Designing a minibinder against a Pasteurellaceae tail fiber assembly protein

How does a small helical protein hold on to a surface rich in lysine and arginine? These side chains are long and flexible, with a positive charge at the end of a hydrocarbon stem, and water competes for every polar group around them. That is the problem posed by this site, a patch of strands and loops on a tail fiber assembly protein from Pasteurellaceae. All structures and binding effects described here are computed, and none has been measured.

The target sequence, which may be one domain of the protein, is: MTINFDNNGFALESGEITVYTTDHNGIFRQKTTEYVSEGGSLAAGSYFDAPPKAKKGFVIRRQKHGWDYLADNRGMYYDTETGAPVEHTEFGELPQNLTPIAPLTEPCKWNGETWVKDEEKQPHF

The starting design, a 78-residue minibinder, is: NPKKPLKDMNEEELIDEMIEIWQDFGVNYPKLEPALLRFVREVGDRELARKVALEVAGYIPIEQRVGFLTAFQKVMNQ

The predicted pose of the binder on its target:
């Protein structure tokens, strides 16, 4: 069911309308219906236009003028400087200091592609 | 043209159908679960339906994947 809005975004009549909603980060969450009173506007985080089809490895994020894909690289990684496990919780490109490759069980350092033995930290014999 | 029956769709087509179901209902499990049940029943091949759901999980935001797969498993137990 659709209702008309004026050019300032206020409803010209009361009714239910199909909307596309987001979470607090602007990530598409679900299609639903919203009741709007005459003279009222859509709730924050509700939009008229449908998101694009889901794309593997991406979330769909609301921008000022529509929907965009945003890479979802969240997960478990290793810090290339320390070798420590790190949970990455941000969207977008993966930082250069994180690798999915686990460090060696002996003293090692990151060479930009993989872990290699750290010659200065090996036992002396 | 009328949409072809799910039982006649290949795996890639079924993935697209289940993605559409997810985008329509999302975390609204009371609506998602019946839609998934109809999907599973119409496909008929339960192994194929499970394979499709596992692939579709990769299209779902990480924090919602367990909920989706739990809903799907609940449907498969019916």
């Amino acid at each position: 069911m659709t209702i008309n809005f004026d050019n300032n975004g206020f409803a010209l009549e009361s009714g239910e309308i199909t909307v596309y909603t987001t979470d607090h980060n602007g990530i598409f969450r679900q299609k639903t219906t919203e009741y709007v009173s005459e003279g009222g506007s859509l709730a924050a985080g509700s939009y008229f236009d449908a998101p694009p089809k889901a794309k593997k490895g991406f979330v769909i994020r609301r921008q000022k003028h529509g929907w965009d894909y945003l890479a979802d690289n969240r997960g478990m990684y290793y810090d290339t400087e320390t070798g420590a496990p790190v949970e990455h919780t941000e969207f977008g490109e993966l930082p250069q200091n994180l690798t999915p490759i686990a460090p060696l069980t002996e003293p090692c350092k990151w060479n930009g592609e993989t872990w290699v033995k750290d010659e200065e930290k090996q036992p002396h014999f | 043209n009328p949409k072809k029956p799910l039982k006649d769709m290949n795996e890639e087509e079924l993935i697209d159908e289940m993605i559409e179901i997810w985008q329509d209902f999302g975390v609204n499990y009371p609506k998602l679960e019946p839609a998934l049940l109809r999907f599973v029943r119409e496909v008929g091949d339960r192994e194929l339906a499970r394979k499709v759901a596992l692939e579709v999980a990769g299209y779902i935001p990480i924090e919602q994947r367990v909920g989706f797969l739990t809903a799907f498993q609940k449907v498969m137990n019916q």

The binder approaches with its first, third and fourth helices and nearby loops. Each variant makes one change to the running best, initially the starting design, and is compared with it. Changed residues always belong to the binder.

Changing Gln23 to Leu, in the first helix, is predicted to be severely damaging. Glutamine lies against the target's Phe28, Lys53 and Ala54 and hydrogen bonds to the backbone of its Pro52 and Ala54. Leucine is similar in size but has no polar tip, and the variant cannot be placed reliably on the target. Losing those hydrogen bonds is a plausible cause. Gln23 stays.

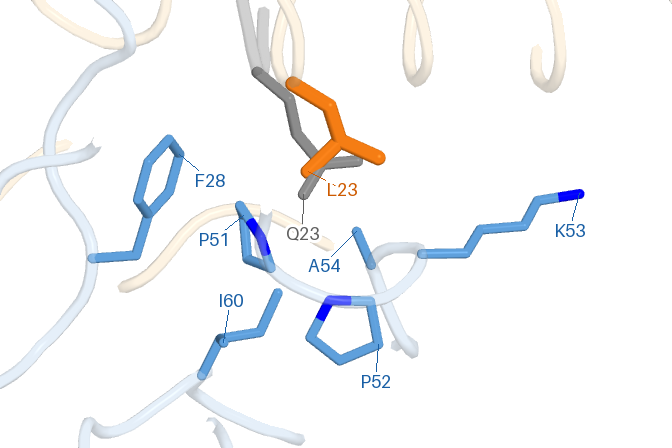
Gln23 to Leu near the target's Phe28, Pro52, Lys53 and Ala54, with the old side chain gray, the new one orange and target residues blue. Here and below, any dashes link polar atoms that lie close in one sampled model; the text goes by what most predictions agree on, which may be fewer bonds.

Changing Ile62 to Tyr, in the fourth helix, is predicted to be advantageous. Isoleucine rests against the target's Asp72. Tyrosine lies against the target's Arg74 and Gly75, while its backbone hydrogen bonds to Asp72, and the binder's Glu63 also settles against Arg74. A flat ring suits the flat end of an arginine, which may contribute to the gain. This variant becomes the running best.

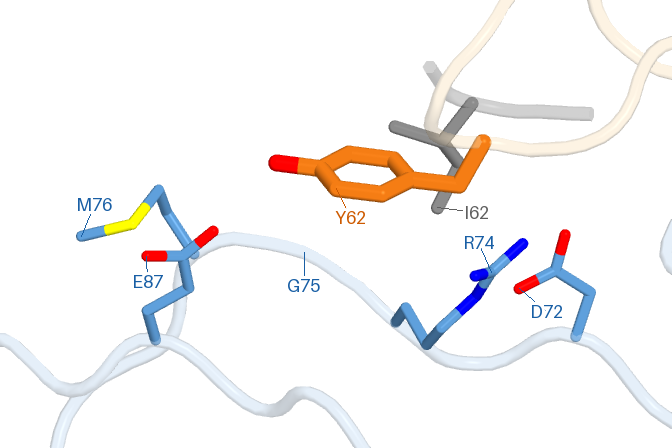
Ile62 to Tyr, with the target's Asp72, Arg74 and Gly75.

With Val27 changed to Pro, in the loop after the first helix, the design is expected to be a stronger binder. Valine only grazes the target's Arg29 and Gln30, whereas proline sits against Arg29. Proline also restricts its own backbone and may hold the loop in a useful shape. The binder's Gln23 loses its packing with the target's Phe28, and its Glu63 no longer packs against the target's Arg74, but Pro27 is carried forward with Tyr62.

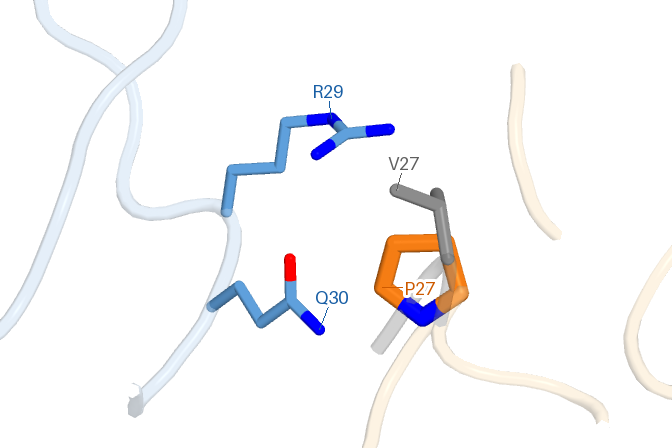
Val27 to Pro beside the target's Arg29 and Gln30.

Changing Gln23 to Ile is expected to give a much weaker binder. The hydrogen bonds to the target's Pro52 and Ala54 disappear. Isoleucine instead touches the target's Phe28, and its main chain bonds to that of the target's Lys31. Elsewhere, the binder's Glu55 gains packing against the target's Lys56, while Pro27 leaves the target's Arg29. This pattern suggests that the binder has shifted, and the change is discarded.

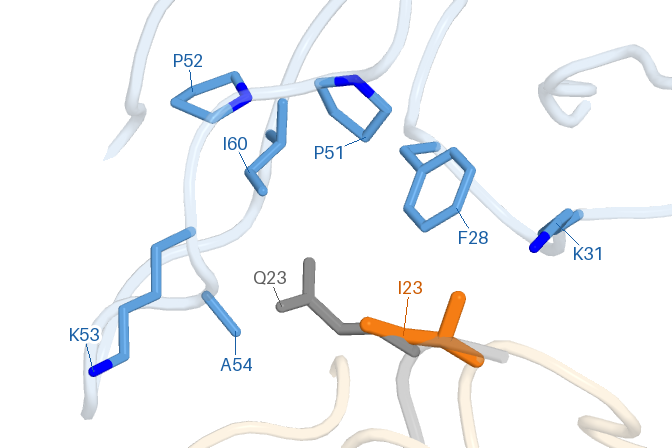
Gln23 to Ile, with the target's Phe28, Lys31, Pro52, Lys53 and Ala54.

In the third helix, changing Glu55 to Leu is predicted to be damaging. Glutamate forms a salt bridge with the target's Lys56, whereas leucine finds no lasting partner. A hydrophobic side chain could in principle lie along a lysine stem, but here the opposite charge appears more useful. Glu55 is retained.

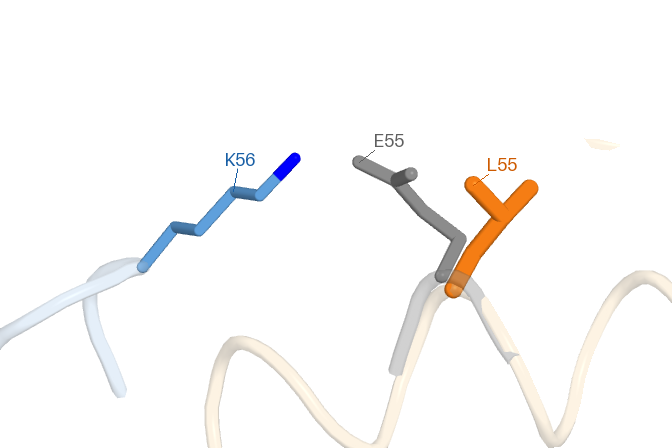
Glu55 to Leu beside the target's Lys56.

Changing Tyr59 to Leu, also in the third helix, is predicted to be highly damaging. Tyrosine spreads across Ala54, Lys55 and Lys56 in a target loop. With leucine, no dependable arrangement of the complex emerges. The shorter, branched side chain probably cannot replace the broad surface of the ring, so Tyr59 remains.

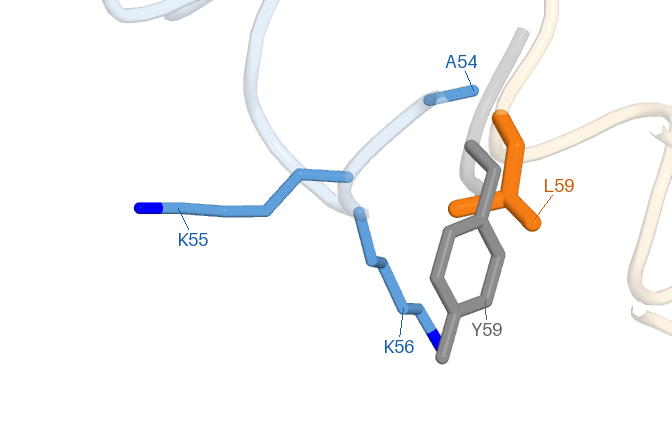
Tyr59 to Leu, with the target's Ala54, Lys55 and Lys56.

Changing Tyr62 to Trp yields what is expected to be a weaker binder. Tryptophan only brushes the target's Asp72 and Arg74, giving up tyrosine's backbone hydrogen bond and its close fit against Arg74 and Gly75. The larger double ring may be harder to accommodate, a reminder that more aromatic surface need not mean more contact. The running best keeps tyrosine.

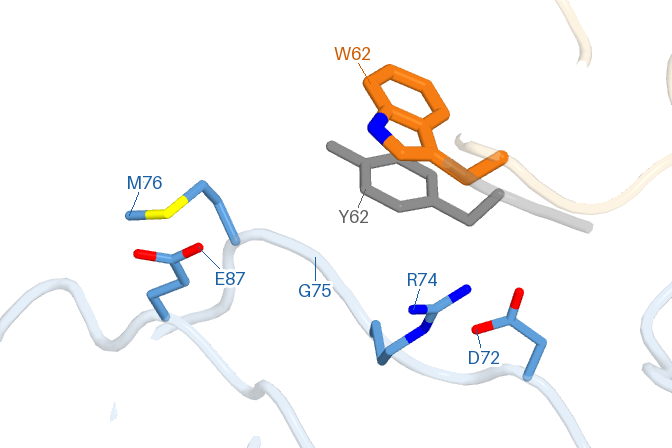
Tyr62 to Trp near the target's Asp72, Arg74 and Gly75.

Changing Pro27 to Lys is predicted to be very damaging. Proline's contact with the target's Arg29 gives way to a glancing touch on its Gln30. Lysine frees the loop backbone and brings a positive charge near an arginine, and either could contribute to the loss. The change is dropped.

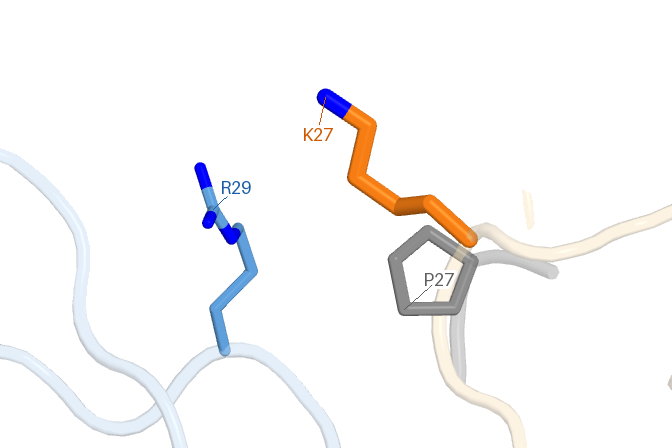
Pro27 to Lys beside the target's Arg29.

When Gln23 is changed to Ser, the design is expected to be a far weaker binder. As with isoleucine, the bonds to the target's Pro52 and Ala54 vanish, a main-chain bond to its Lys31 appears, and the binder's Pro27 comes off the target's Arg29. Serine is polar but short. Taken with leucine and isoleucine, it suggests that this position needs both reach and hydrogen bonding, so glutamine is kept.

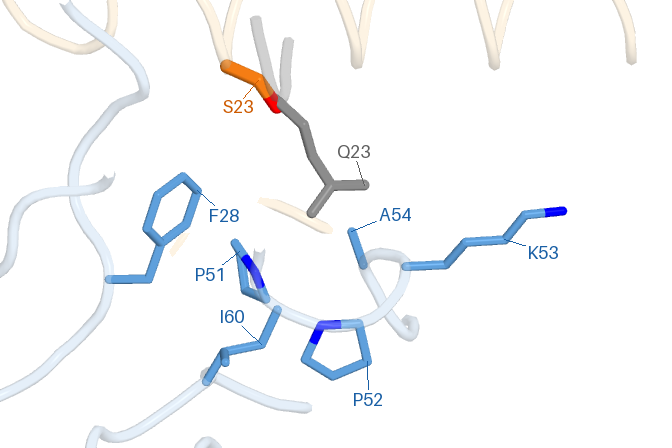
Gln23 to Ser, with the target's Phe28, Pro52, Lys53 and Ala54.

Changing Ile19 to Asp, in the first helix, is predicted to be severely damaging. In the running best, isoleucine makes only light contact with the target's Lys53 and Ala54, yet the aspartate variant has no reliable placement on the target. Such faint contacts do not explain so large an effect. Aspartate may destabilize the helix or be costly to shield from water, even with a lysine nearby. Ile19 stays.

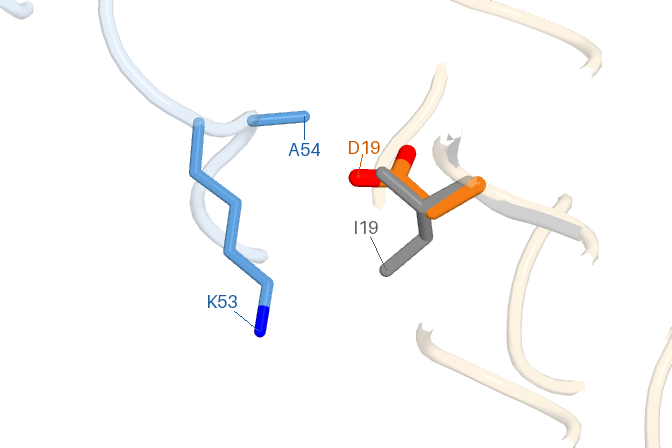
Ile19 to Asp, with the variant laid onto the earlier design's pose beside the target's Lys53 and Ala54.

Changing Asp24 to Glu, in the same helix, is predicted to be tolerated, with little difference either way. Both acids form a salt bridge with the target's Lys31. The longer glutamate also lies against that lysine, and the binder's Glu63 regains its packing with the target's Arg74. The added contacts bring no clear benefit, perhaps because the charge pairing is already in place. The running best keeps Asp24.

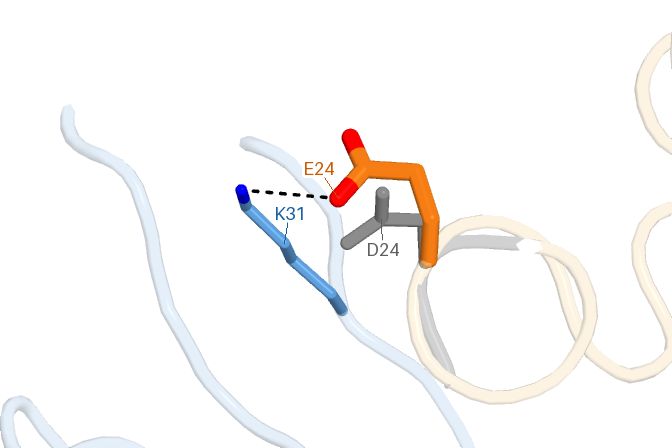
Asp24 to Glu beside the target's Lys31.

Changing Pro27 to Ala is expected to produce a weaker binder. Alanine loses the contact with the target's Arg29 and makes no steady replacement. Valine, lysine and alanine all fare worse than proline, consistent with a role for the ring in packing, loop shape or both. The milder loss with alanine than with lysine hints that lysine's charge or length carries an extra cost. Proline is retained.

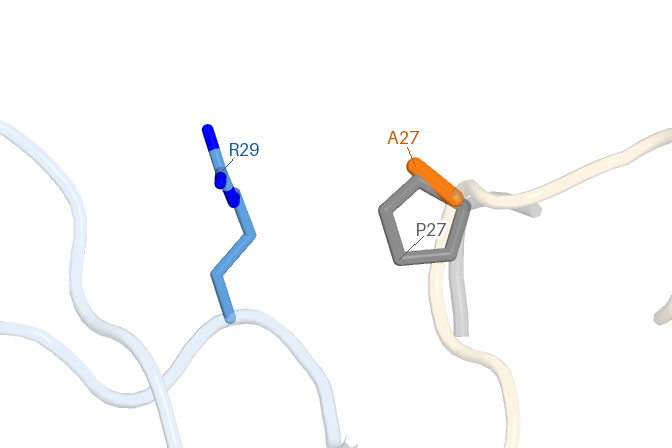
Pro27 to Ala beside the target's Arg29.

In the loop leading into the fourth helix, changing Pro61 to Gln is predicted to be damaging. Proline rests on Val59 in a target strand. Glutamine skims the target's Ile27, Phe28, Val59, Asp72 and Arg74 without settling against any. A compact nonpolar ring seems better suited to the valine than a flexible polar chain, and Pro61 remains.

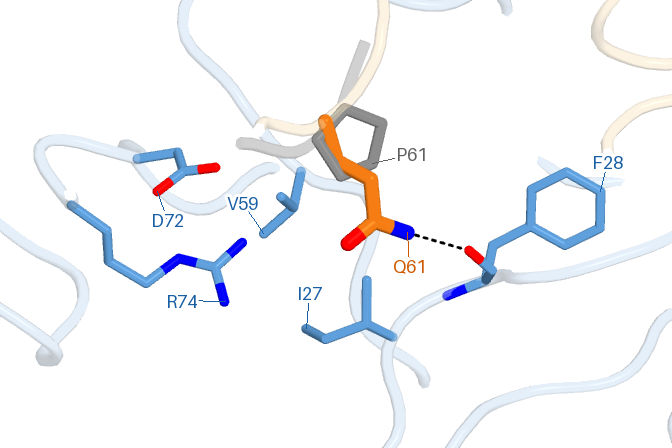
Pro61 to Gln, with the target's Ile27, Phe28, Val59, Asp72 and Arg74.

Changing Tyr62 to Leu is predicted to be tolerated, leaving binding about the same. Like tryptophan, leucine only grazes the target's Asp72 and Arg74. Here, however, the binder's Gln64 gains a hydrogen bond to the backbone of the target's Arg29, and the binder's Glu63 is no longer close to the like charge of the target's Asp23. These adjustments may offset the lost contacts, so an aromatic ring does not appear essential. With no clear gain, Tyr62 stays.

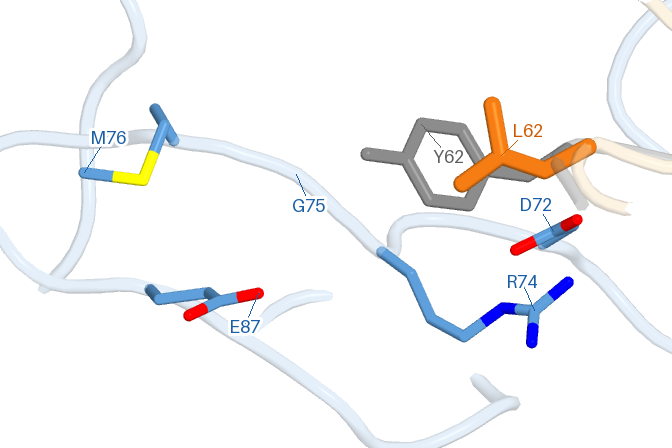
Tyr62 to Leu near the target's Asp72, Arg74 and Gly75.

Changing Phe25 to Ser, in the first helix, is predicted to be roughly neutral. Phenylalanine has no steady contact with the target, and serine just touches the target's Gln30. Even a large reduction in size seems to matter little at a position so marginal to the interface. The change is not adopted.

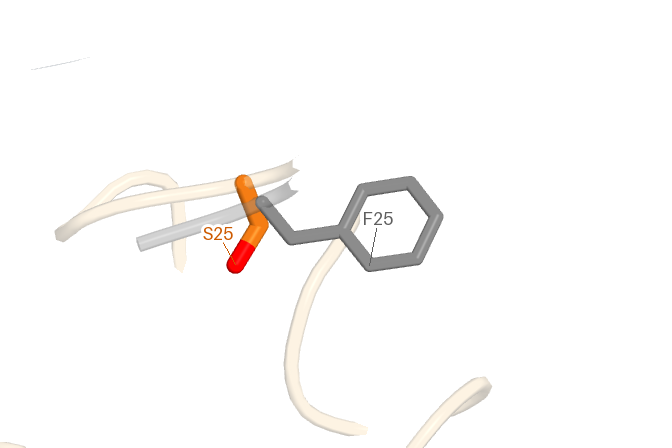
Phe25 to Ser, with no target residue close enough to be drawn.

With Glu63 changed to Asp, in the fourth helix, the design is expected to be a stronger binder. Glutamate forms a salt bridge with the target's Arg74 but also sits near the target's negatively charged Asp23. Aspartate, one methylene shorter, keeps the bridge without that close approach. The gain probably comes from preserving the attraction while easing the repulsion. This variant becomes the running best.

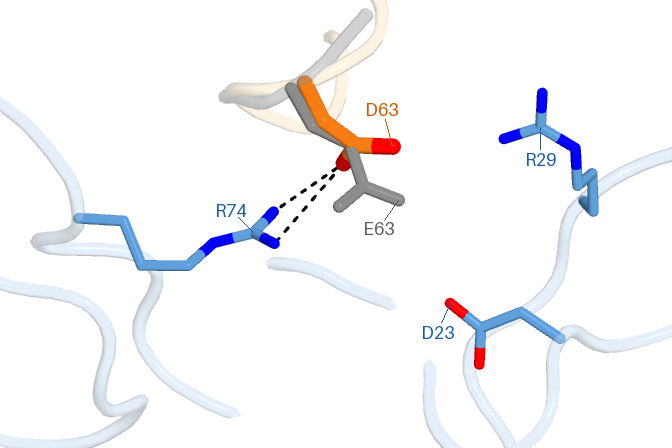
Glu63 to Asp, with the target's Asp23, Arg29 and Arg74.

Changing Tyr59 to Phe is predicted to be tolerated, with essentially unchanged binding. Phenylalanine covers the target's Ala54, Lys55 and Lys56 just as tyrosine does. Set beside the leucine result, this suggests that the ring does the work and the hydroxyl is dispensable. The running best keeps Tyr59.

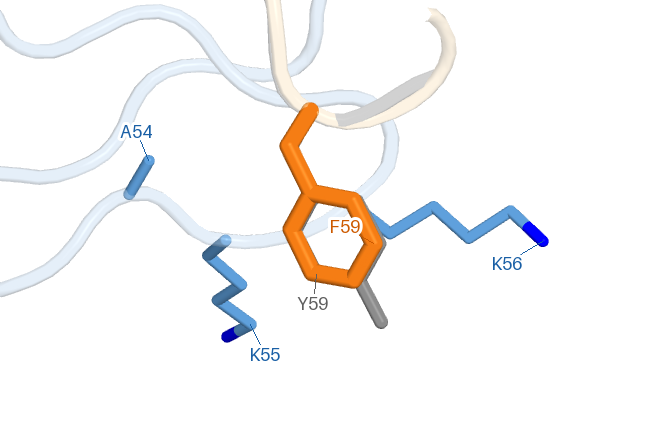
Tyr59 to Phe, with the target's Ala54, Lys55 and Lys56.

The best design overall combines Ile62 to Tyr, Val27 to Pro and Glu63 to Asp. It is expected to be a much stronger binder than the starting design, and its interface is modelled with confidence.

Its sequence is: NPKKPLKDMNEEELIDEMIEIWQDFGPNYPKLEPALLRFVREVGDRELARKVALEVAGYIPYDQRVGFLTAFQKVMNQ

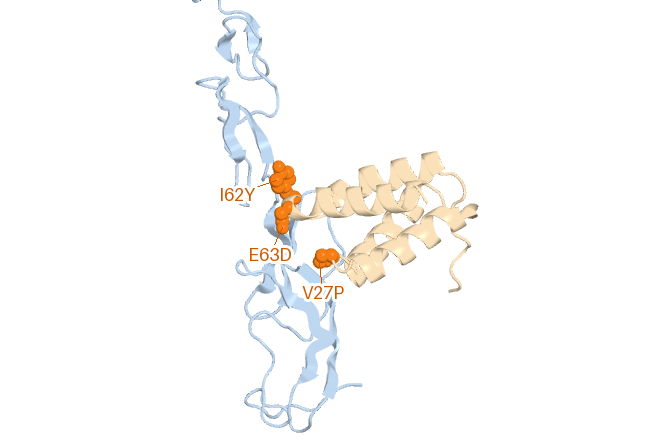
The final complex, with the target pale blue, the binder pale orange and the side chains that differ from the start shown as orange spheres.

For this target, the predictions favor a firm hold on the loop running from its Pro52 to its Gly57. The binder supplies Gln23 to hydrogen bond with that loop's backbone, an aromatic ring at position 59 to lie along it, and a main-chain bond from Gly58 to the target's Gly57. They also favor keeping the binder's Ile19, and prolines at binder positions 27 and 61 against the target's Arg29 and Val59. Binder position 62 suits tyrosine, with leucine a comparable alternative.

Acidic binder residues meet the surrounding positive charges: Asp16, which was not varied, pairs with the target's Lys53, either acid at position 24 with its Lys31, and Glu55 with its Lys56. At binder position 63, the shorter aspartate is preferred, reaching the target's Arg74 while avoiding its Asp23. On the binder, the predictions argue against a short or nonpolar side chain at 23, aspartate at 19, leucine at 55 or 59, tryptophan at 62, and giving up either interface proline, especially for lysine at 27.